The target is a DUF3077 domain-containing protein.

Target sequence: MKKIVPDPPSSPSKTFGTCQSSHPPLFSVRADVHAEDALVHAVLLLRGIHDTVDHYCQHLAEEPGRGMLWSVMHSAETAKALVEGLLDSMTAKAVS

Starting minibinder sequence: SNNIKKLIAAIIEAILGGILVMLLKEGQDEEEVEKKMDELIEKAKKGEFEEVLKEAIKILKEEKKKKSSKFVELLISILEALLKFVKLLKN

A model of the two together, with the target as the first chain:
């Protein structure tokens, strides 16, 4: 079998989605994610979190649904995994 | 690259916006908190990431002491990883 283009390391760099440790992680960030892609997506997730929280603070008469709160937490976990995965990829190359 | 620096600044700005919202919900003075966040955002735009990240982490750790929050812990983790990333980029 012959590779046309060398693959990056195949191991997932970061896992997440444990629902506060109630089960093993359901998601992972690919090890081959480019730095700009990871950072762009992290920006989008964090801006979404900010806007969601700001909306709830401006509309205190309504209680947030459980699904909305889980979505905020999922977005935060995803952003964390993207940034930490980027760091781990750089650190892994330095150790190896 | 200039794109990486702009993206780092955007991440910092988004998190500082979230910190602002949290501090205002706690009843802190709006003008004082906004002035602080604006100063940090301007420093991030100038590329002073290390200083801004350390200050943001400090603020969030003080919030963690007041009330345990998984969300605050996630934000601290993101900032700490970004601080390490920024340090590696300088070297």
């Amino acid at each position: 079998m012959k590779k046309i283009v060398p693959d990056p390391p195949s191991s997932p760099s970061k896992t997440f989605g444990t629902c506060q440790s109630s089960h093993p992680p359901l998601f992972s960030v690919r090890a081959d994610v480019h730095a700009e892609d990871a950072l762009v997506h992290a920006v989008l997730l964090l801006r979404g979190i900010h806007d969601t929280v700001d909306h709830y603070c401006q509309h205190l008469a309504e209680e947030p649904g459980r699904g909305m709160l889980w979505s905020v937490m999922h977005s935060a976990e995803t952003a964390k995994a993207l940034v930490e995965g980027l760091l781990d990829s750089m650190t892994a190359k330095a150790v190896s | 690259s200039n794109n990486i620096k702009k993206l780092i600044a955007a991440i910092i700005e988004a998190i500082l916006g979230g910190i602002l919202v949290m501090l205002l919900k706690e009843g802190q003075d709006e003008e004082e908190v906004e002035k602080k966040m604006d100063e940090l955002i301007e420093k991030a735009k100038k590329g002073e990431f290390e200083e801004v990240l350390k200050e943001a982490i400090k603020i969030l750790k003080e919030e963690k002491k007041k009330k345990s929050s998984k969300f605050v812990e996630l934000l601290i983790s993101i900032l700490e990883a970004l601080l390490k990333f920024v340090k590696l980029l300088k070297n």

Every structure and binding outcome here is a computational prediction, and none comes from an experiment.

## Round 1: N3->R + A14->T

Q: Binder N3 hydrogen-bonds to target E36, and binder A14 rests against target L46 and R47. I need a binder at least as good as the starting design. Does N3->R + A14->T clear that bar?

A: Yes, it is predicted to surpass it, and it becomes the parent, the design that new mutations build on. R3 forms a salt bridge with target E36, while T14 keeps alanine's neighbours. Pairing opposite charges may explain the gain, though neither mutation is tested alone.

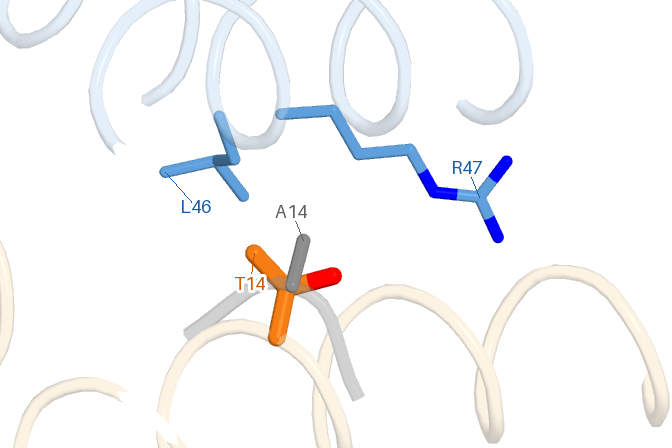
Binder A14->T beside target L46 and R47, with the old side chain gray, the new one orange and target residues blue. Dashes in these pictures mark polar contacts in a single prediction; the description keeps to bonds found in a majority of the models.

## Round 2: I4->L + T14->D

Q: Binder I4 touches target E36, and T14 meets target L46 and R47. Does I4->L + T14->D sacrifice binding strength?

A: Yes, predicted strength drops, so the parent stays. The variant has no reliably modelled position on the target. Aspartate's short, charged side chain may sit poorly against the hydrophobic target L46, or leucine's different branching may spoil the fit at position 4.

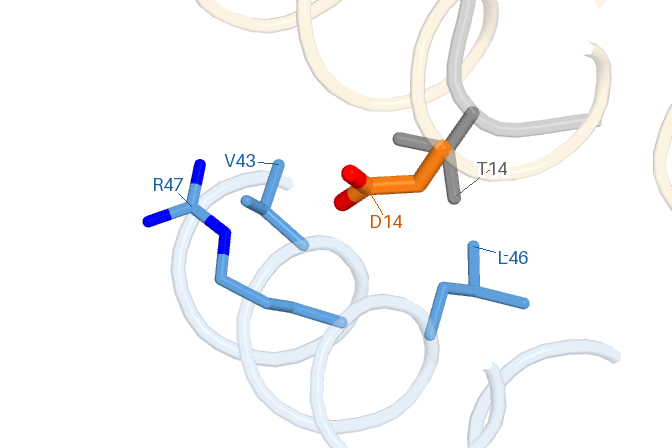
Binder T14->D with target V43, L46 and R47.

## Round 3: R3->H + A10->M + A81->N

Q: Binder R3 pairs with target E36, A10 touches target V43, and A81 lies against target V83 and E84. Is it correct to say that R3->H + A10->M + A81->N outperforms the parent?

A: No, it is predicted to underperform by a wide margin and is dropped. Its placement is too uncertain to read contacts from. Histidine, usually neutral, would probably lose the salt bridge, and larger replacements for the alanines could crowd the interface.

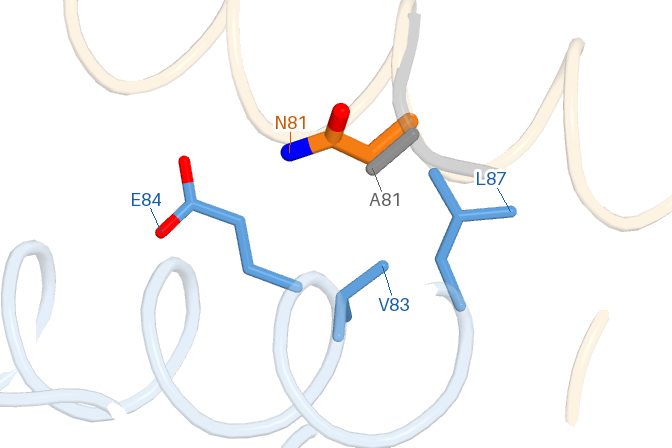
Binder A81->N with target V83, E84 and L87.

## Round 4: L7->R + A81->L

Q: Binder L7 nestles among target E36, L39 and V40, while A81 meets target V83 and E84. If we introduce L7->R + A81->L, should we expect the binder to improve?

A: No, expect a decline, so the parent stands. R7 makes a salt bridge to target E36 and L81 reaches target L87. Elsewhere, however, binder I11 loses target L46, and binder L74 trades target K80 for M73. The longer side chains may shift the helices enough to outweigh their new contacts.

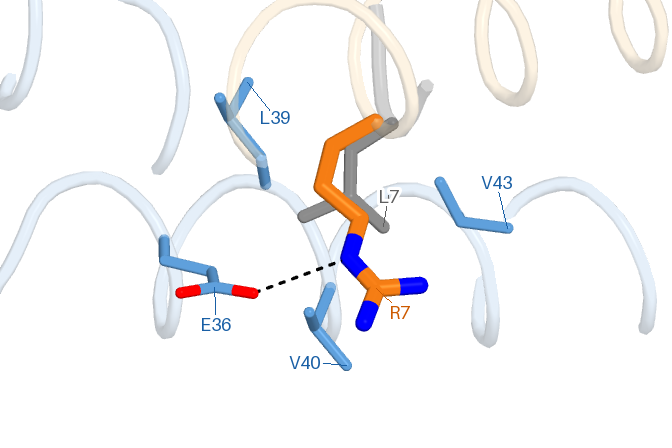
Binder L7->R among target E36, L39, V40 and V43.

## Round 5: R3->Q + F71->L

Q: Binder R3 holds the salt bridge to target E36, and F71, on the fourth helix, presses against target I49, M73 and A76. Would R3->Q + F71->L be preferred over the parent for engaging the target?

A: No, the parent is predicted to bind far better and is kept. No dependable complex emerges for the variant. Giving up a charge pair and a broad aromatic contact together may be too costly, but their effects cannot be separated here.

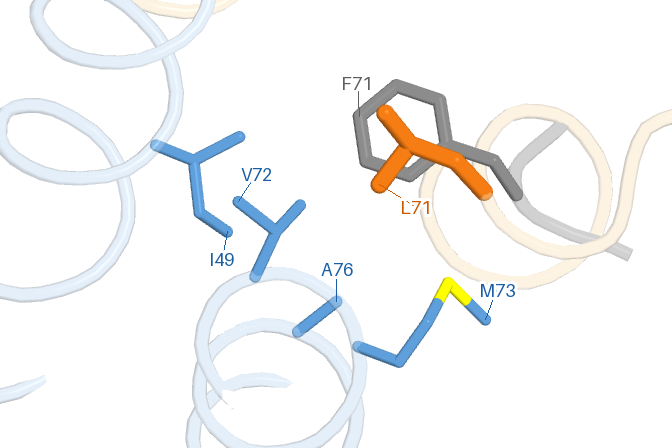
Binder F71->L with target I49, V72, M73 and A76.

## Round 6: A9->T + E34->K + L74->Q

Q: Binder A9 and E34 have no consistent contact with the target, whereas L74 lies across target A76, E77 and K80. Which bin fits A9->T + E34->K + L74->Q: stronger binder, weaker binder or no change?

A: Weaker binder, by prediction, so it is set aside. Q74 retains only target A76, and binder I4 slips off target E36. T9 and K34 still make no lasting contact, which leaves the polar replacement of L74 as the likeliest cause, although indirect effects are possible.

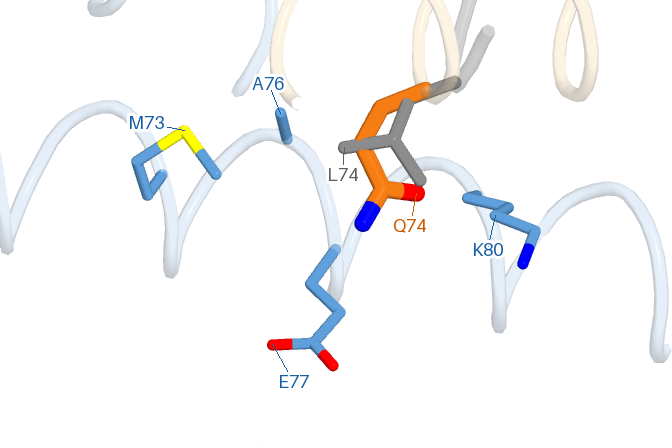
Binder L74->Q near target M73, A76, E77 and K80.

## Round 7: T14->L + K70->E

Q: Binder T14 touches target L46 and R47, and K70 leans on target M73. Is T14->L + K70->E at least as good as the parent?

A: Yes, its predicted binding is better, and it becomes the new parent. L14 extends its contacts to target V43, while E70 keeps target M73 and hydrogen-bonds to target Q20. The wider hydrophobic contact, the hydrogen bond or both could be responsible.

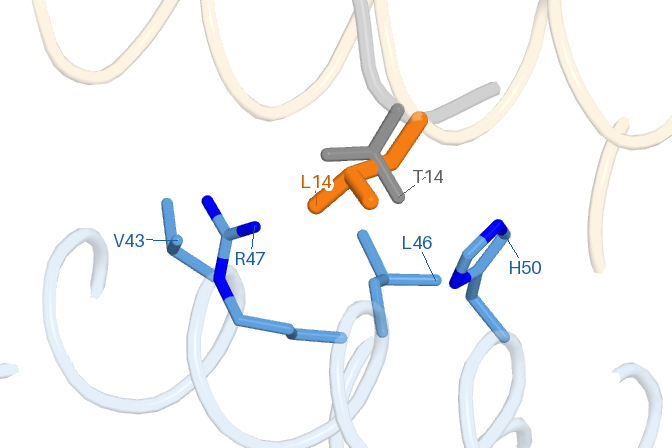
Binder T14->L with target V43, L46, R47 and H50.

## Round 8: L7->A + L14->A

Q: Binder L7 now covers target L39 and V40, and L14 covers target V43, L46 and R47. Does L7->A + L14->A cost binding strength?

A: Yes, the predicted loss is large, with no trustworthy bound arrangement, and both leucines stay. Alanine removes most of leucine's hydrophobic surface. The starting design forms a modelled interface with A14, so suspicion leans toward position 7 or the combined loss.

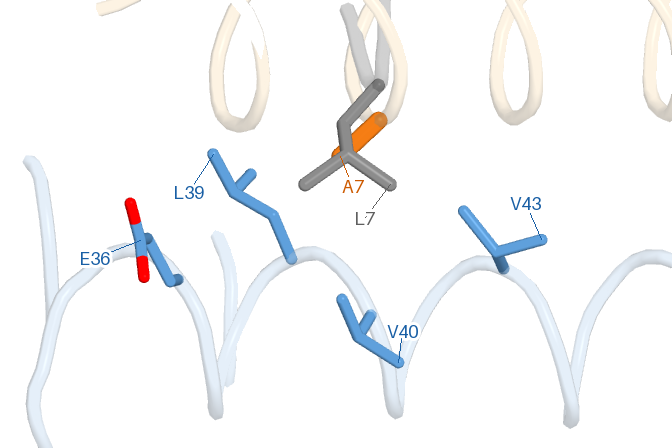
Binder L7->A among target E36, L39, V40 and V43.

## Round 9: I11->W + F71->D + K84->I

Q: Binder I11 sits against target V43 and L46, F71 against target I49, M73 and A76, and K84 against target L87. Is it fair to say that I11->W + F71->D + K84->I outperforms the parent?

A: No, its computed binding is far worse, and the parent carries on. The variant cannot be placed with confidence. Tryptophan may be too bulky for position 11, and aspartate would put a charge against a hydrophobic patch. The part played by I84 is unknown.

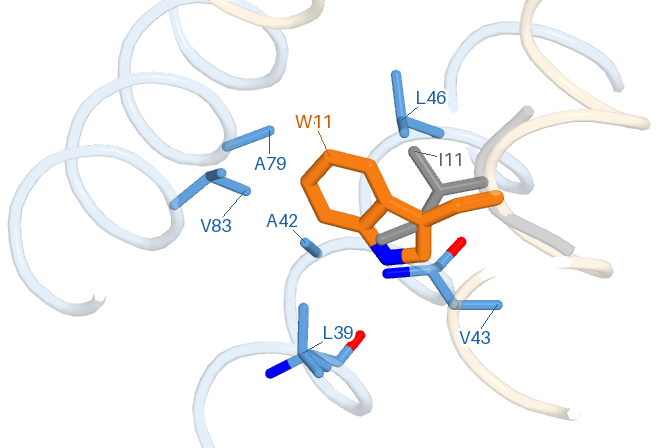
Binder I11->W, laid onto the parent's pose, with target L39, A42, V43, L46, A79 and V83.

## Round 10: I4->V + F71->E

Q: Binder I4 contacts target A35, E36 and L39, and F71 contacts target I49, M73 and A76. Should we expect an improvement from I4->V + F71->E?

A: No, expect a steep decline, and neither mutation is kept. The binding geometry is again unresolved. Both acidic replacements of F71 appear in much poorer variants, suggesting that this patch cannot repay the cost of taking a charge out of water. The shorter V4 may also contribute.

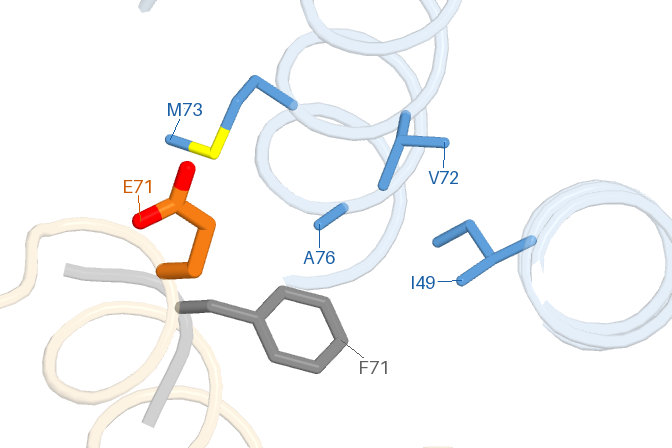
Binder F71->E with target I49, V72, M73 and A76.

## Round 11: G18->I + V21->L + F71->L

Q: Binder G18 and V21, on the first helix, make no lasting target contact, while F71 meets target I49, M73 and A76. Would G18->I + V21->L + F71->L be preferred over the parent?

A: Yes, it is predicted to bind far better and takes over as parent. I18 reaches target I49 and H50, and L21 reaches target H50, V53 and D54. L71 settles against target V72 and M73, and binder I11 picks up target L39.

The larger side chains appear to lengthen the first helix's hydrophobic face. F71->L was also part of the poor variant in round 5, so context seems to matter: here R3 remains, and I18 covers target I49, which position 71 gives up.

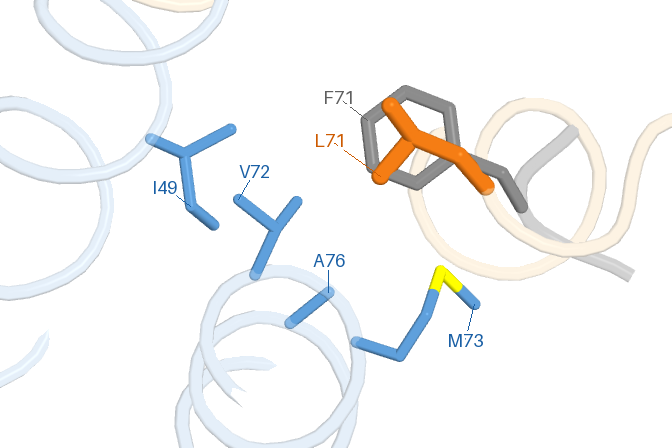
Binder F71->L beside target I49, V72, M73 and A76.

## Round 12: R3->S + I18->G

Q: Binder R3 pairs with target E36, and I18 rests on target I49 and H50. Where does R3->S + I18->G belong: stronger binder, weaker binder or no change?

A: It is predicted to be a much weaker binder and is discarded. S3 only grazes target E36, and G18 hardly reaches target H50. Binder I19 and M22 pick up contacts in the vacated area, but L21 loses target H50 and V53, and A10 loses target V43. The helix seems to reseat itself without the isoleucine and the salt bridge.

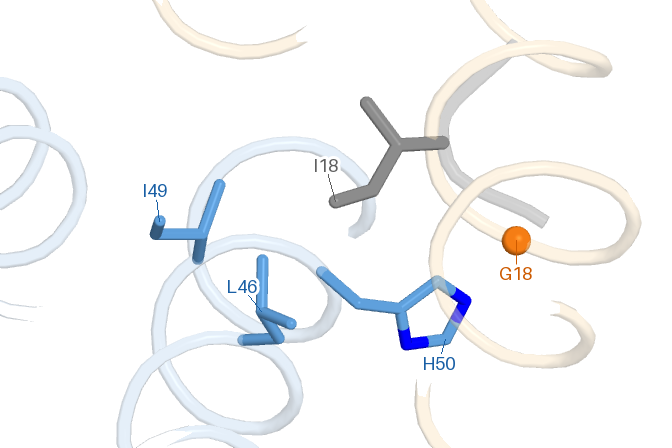
Binder I18->G with target L46, I49 and H50.

## Round 13: R3->K + L21->Q + S77->Y

Q: Binder R3 bridges to target E36, L21 touches target H50, V53 and D54, and S77 touches target K80. Does R3->K + L21->Q + S77->Y at least match the parent?

A: No, it is predicted to fall far short, so the parent remains. K3 preserves the salt bridge and Y77 still meets target K80. Q21 hydrogen-bonds to target D54 and touches target C57, but leaves target H50 and V53. Binder I11 also loses target L39, and A81 loses target E84. The hydrogen bond may be poor payment for lost packing, though tyrosine's bulk could also disturb the fit.

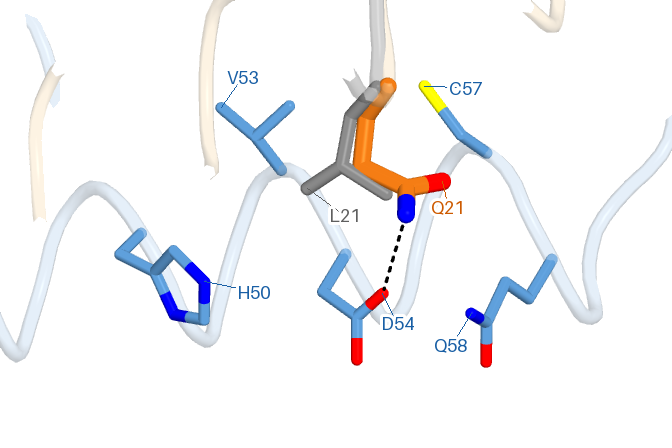
Binder L21->Q with target H50, V53, D54, C57 and Q58.

## Round 14: R3->N + L14->E + L21->F

Q: Binder R3 pairs with target E36, L14 meets target V43, L46 and R47, and L21 meets target H50, V53 and D54. Does R3->N + L14->E + L21->F sacrifice binding strength?

A: No, predicted strength is roughly preserved, but with no gain the parent stays. N3 hydrogen-bonds to target E36, and F21 keeps leucine's partners while adding target C57. E14 gives up target V43 but forms a salt bridge with target R47 and a hydrogen bond with target H50. Binder A81 loses target V83.

These gains and losses may cancel. Glutamate's extra length could let it reach polar partners more easily than the aspartate of round 2, although the accompanying mutations differ.

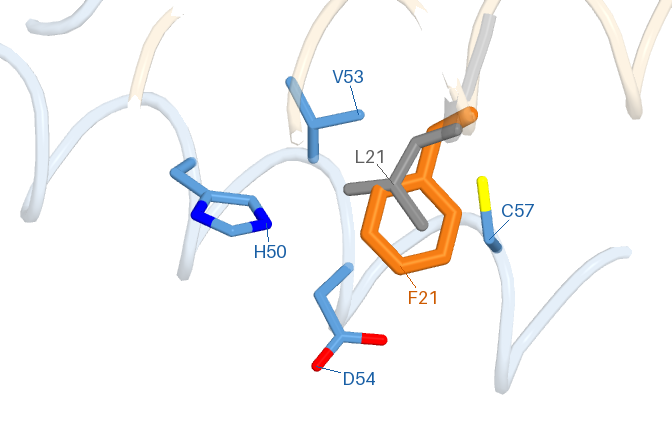
Binder L21->F with target H50, V53, D54 and C57.

## Round 15: I78->Q + A81->K

Q: Binder I78 lies against target A79 and K80, and A81 against target V83 and E84. Is it correct to say that I78->Q + A81->K binds better than the parent?

A: No, it is predicted to do far worse and is not carried forward. No reliable docking arrangement appears. Lysine might in principle pair with target E84, but these polar side chains probably break up the fourth helix's hydrophobic face.

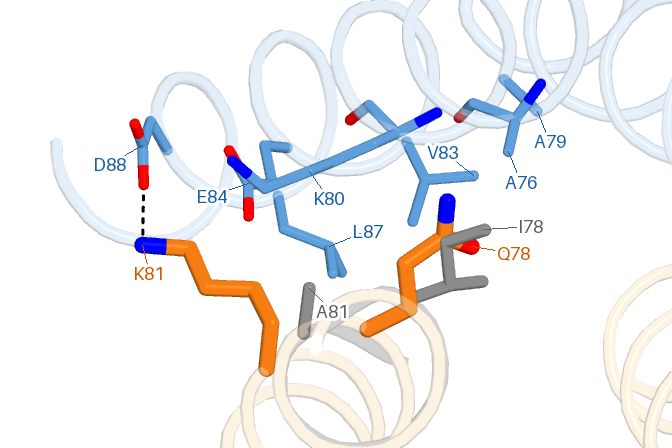
Binder I78->Q + A81->K with target A76, A79, K80, V83, E84, L87 and D88.

## Round 16: R3->N + L14->T

Q: Binder R3 forms its salt bridge with target E36, and L14 touches target V43, L46 and R47. If we introduce R3->N + L14->T, should we expect the binder to improve?

A: No, expect no meaningful change, and the parent is retained. N3 holds target E36 through a hydrogen bond, and T14 keeps target L46 and R47 but not V43. With the interface now extended, neither R3 nor L14 appears essential.

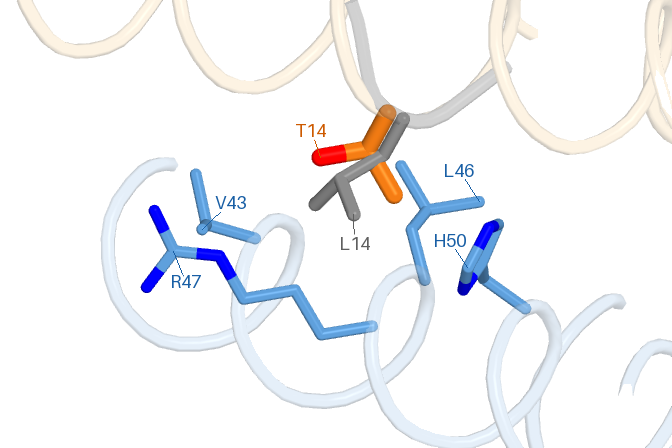
Binder L14->T with target V43, L46, R47 and H50.

## What this target wants

The best design overall comes from round 11. It carries N3->R + A14->L + G18->I + V21->L + K70->E + F71->L and is predicted to bind far better than the start, with a confidently modelled interface.

Final sequence: SNRIKKLIAAIIELILGIILLMLLKEGQDEEEVEKKMDELIEKAKKGEFEEVLKEAIKILKEEKKKKSSELVELLISILEALLKFVKLLKN

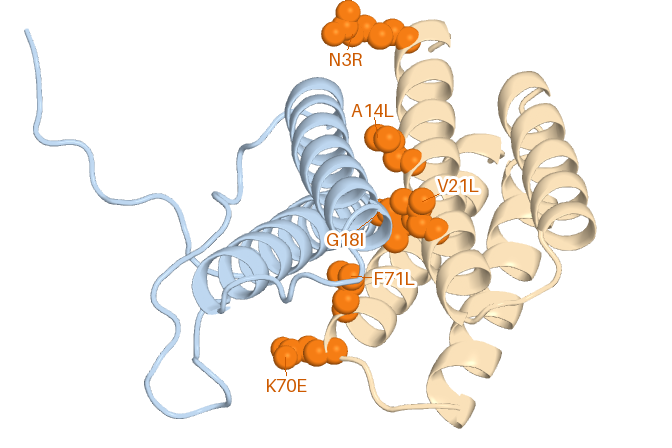
The whole final complex, with the target pale blue, the binder pale orange and side chains that differ from the start as orange spheres.

The predictions favor a long hydrophobic face built from two binder helices. On the first, I4, L7, A10, I11, L14 and I15 follow the target helix from A35 to R47, and binder I18 and L21 extend the contact over target I49, H50 and V53. Position 18 appears to need hydrophobic bulk, and position 21 accommodates leucine or phenylalanine. On the fourth helix, binder L71, L74, I78, A81, L82, F85 and L88 cover the target from V72 to M90.

Polar groups fit best where they find a partner without costing much packing. Arginine or asparagine at binder position 3 engages target E36, and position 14 accepts leucine, threonine or a glutamate that reaches target R47. Binder E70 is less certain: in the final model it lacks the hydrogen bond to target Q20 and sits near the like charge of target E77.

Because the mutations come in groups, the warnings are inferences. The predictions favor avoiding acids at binder position 71, glutamine at 21, 74 or 78, alanine or arginine at 7, glycine at 18, and extra bulk at 10, 11 or 81.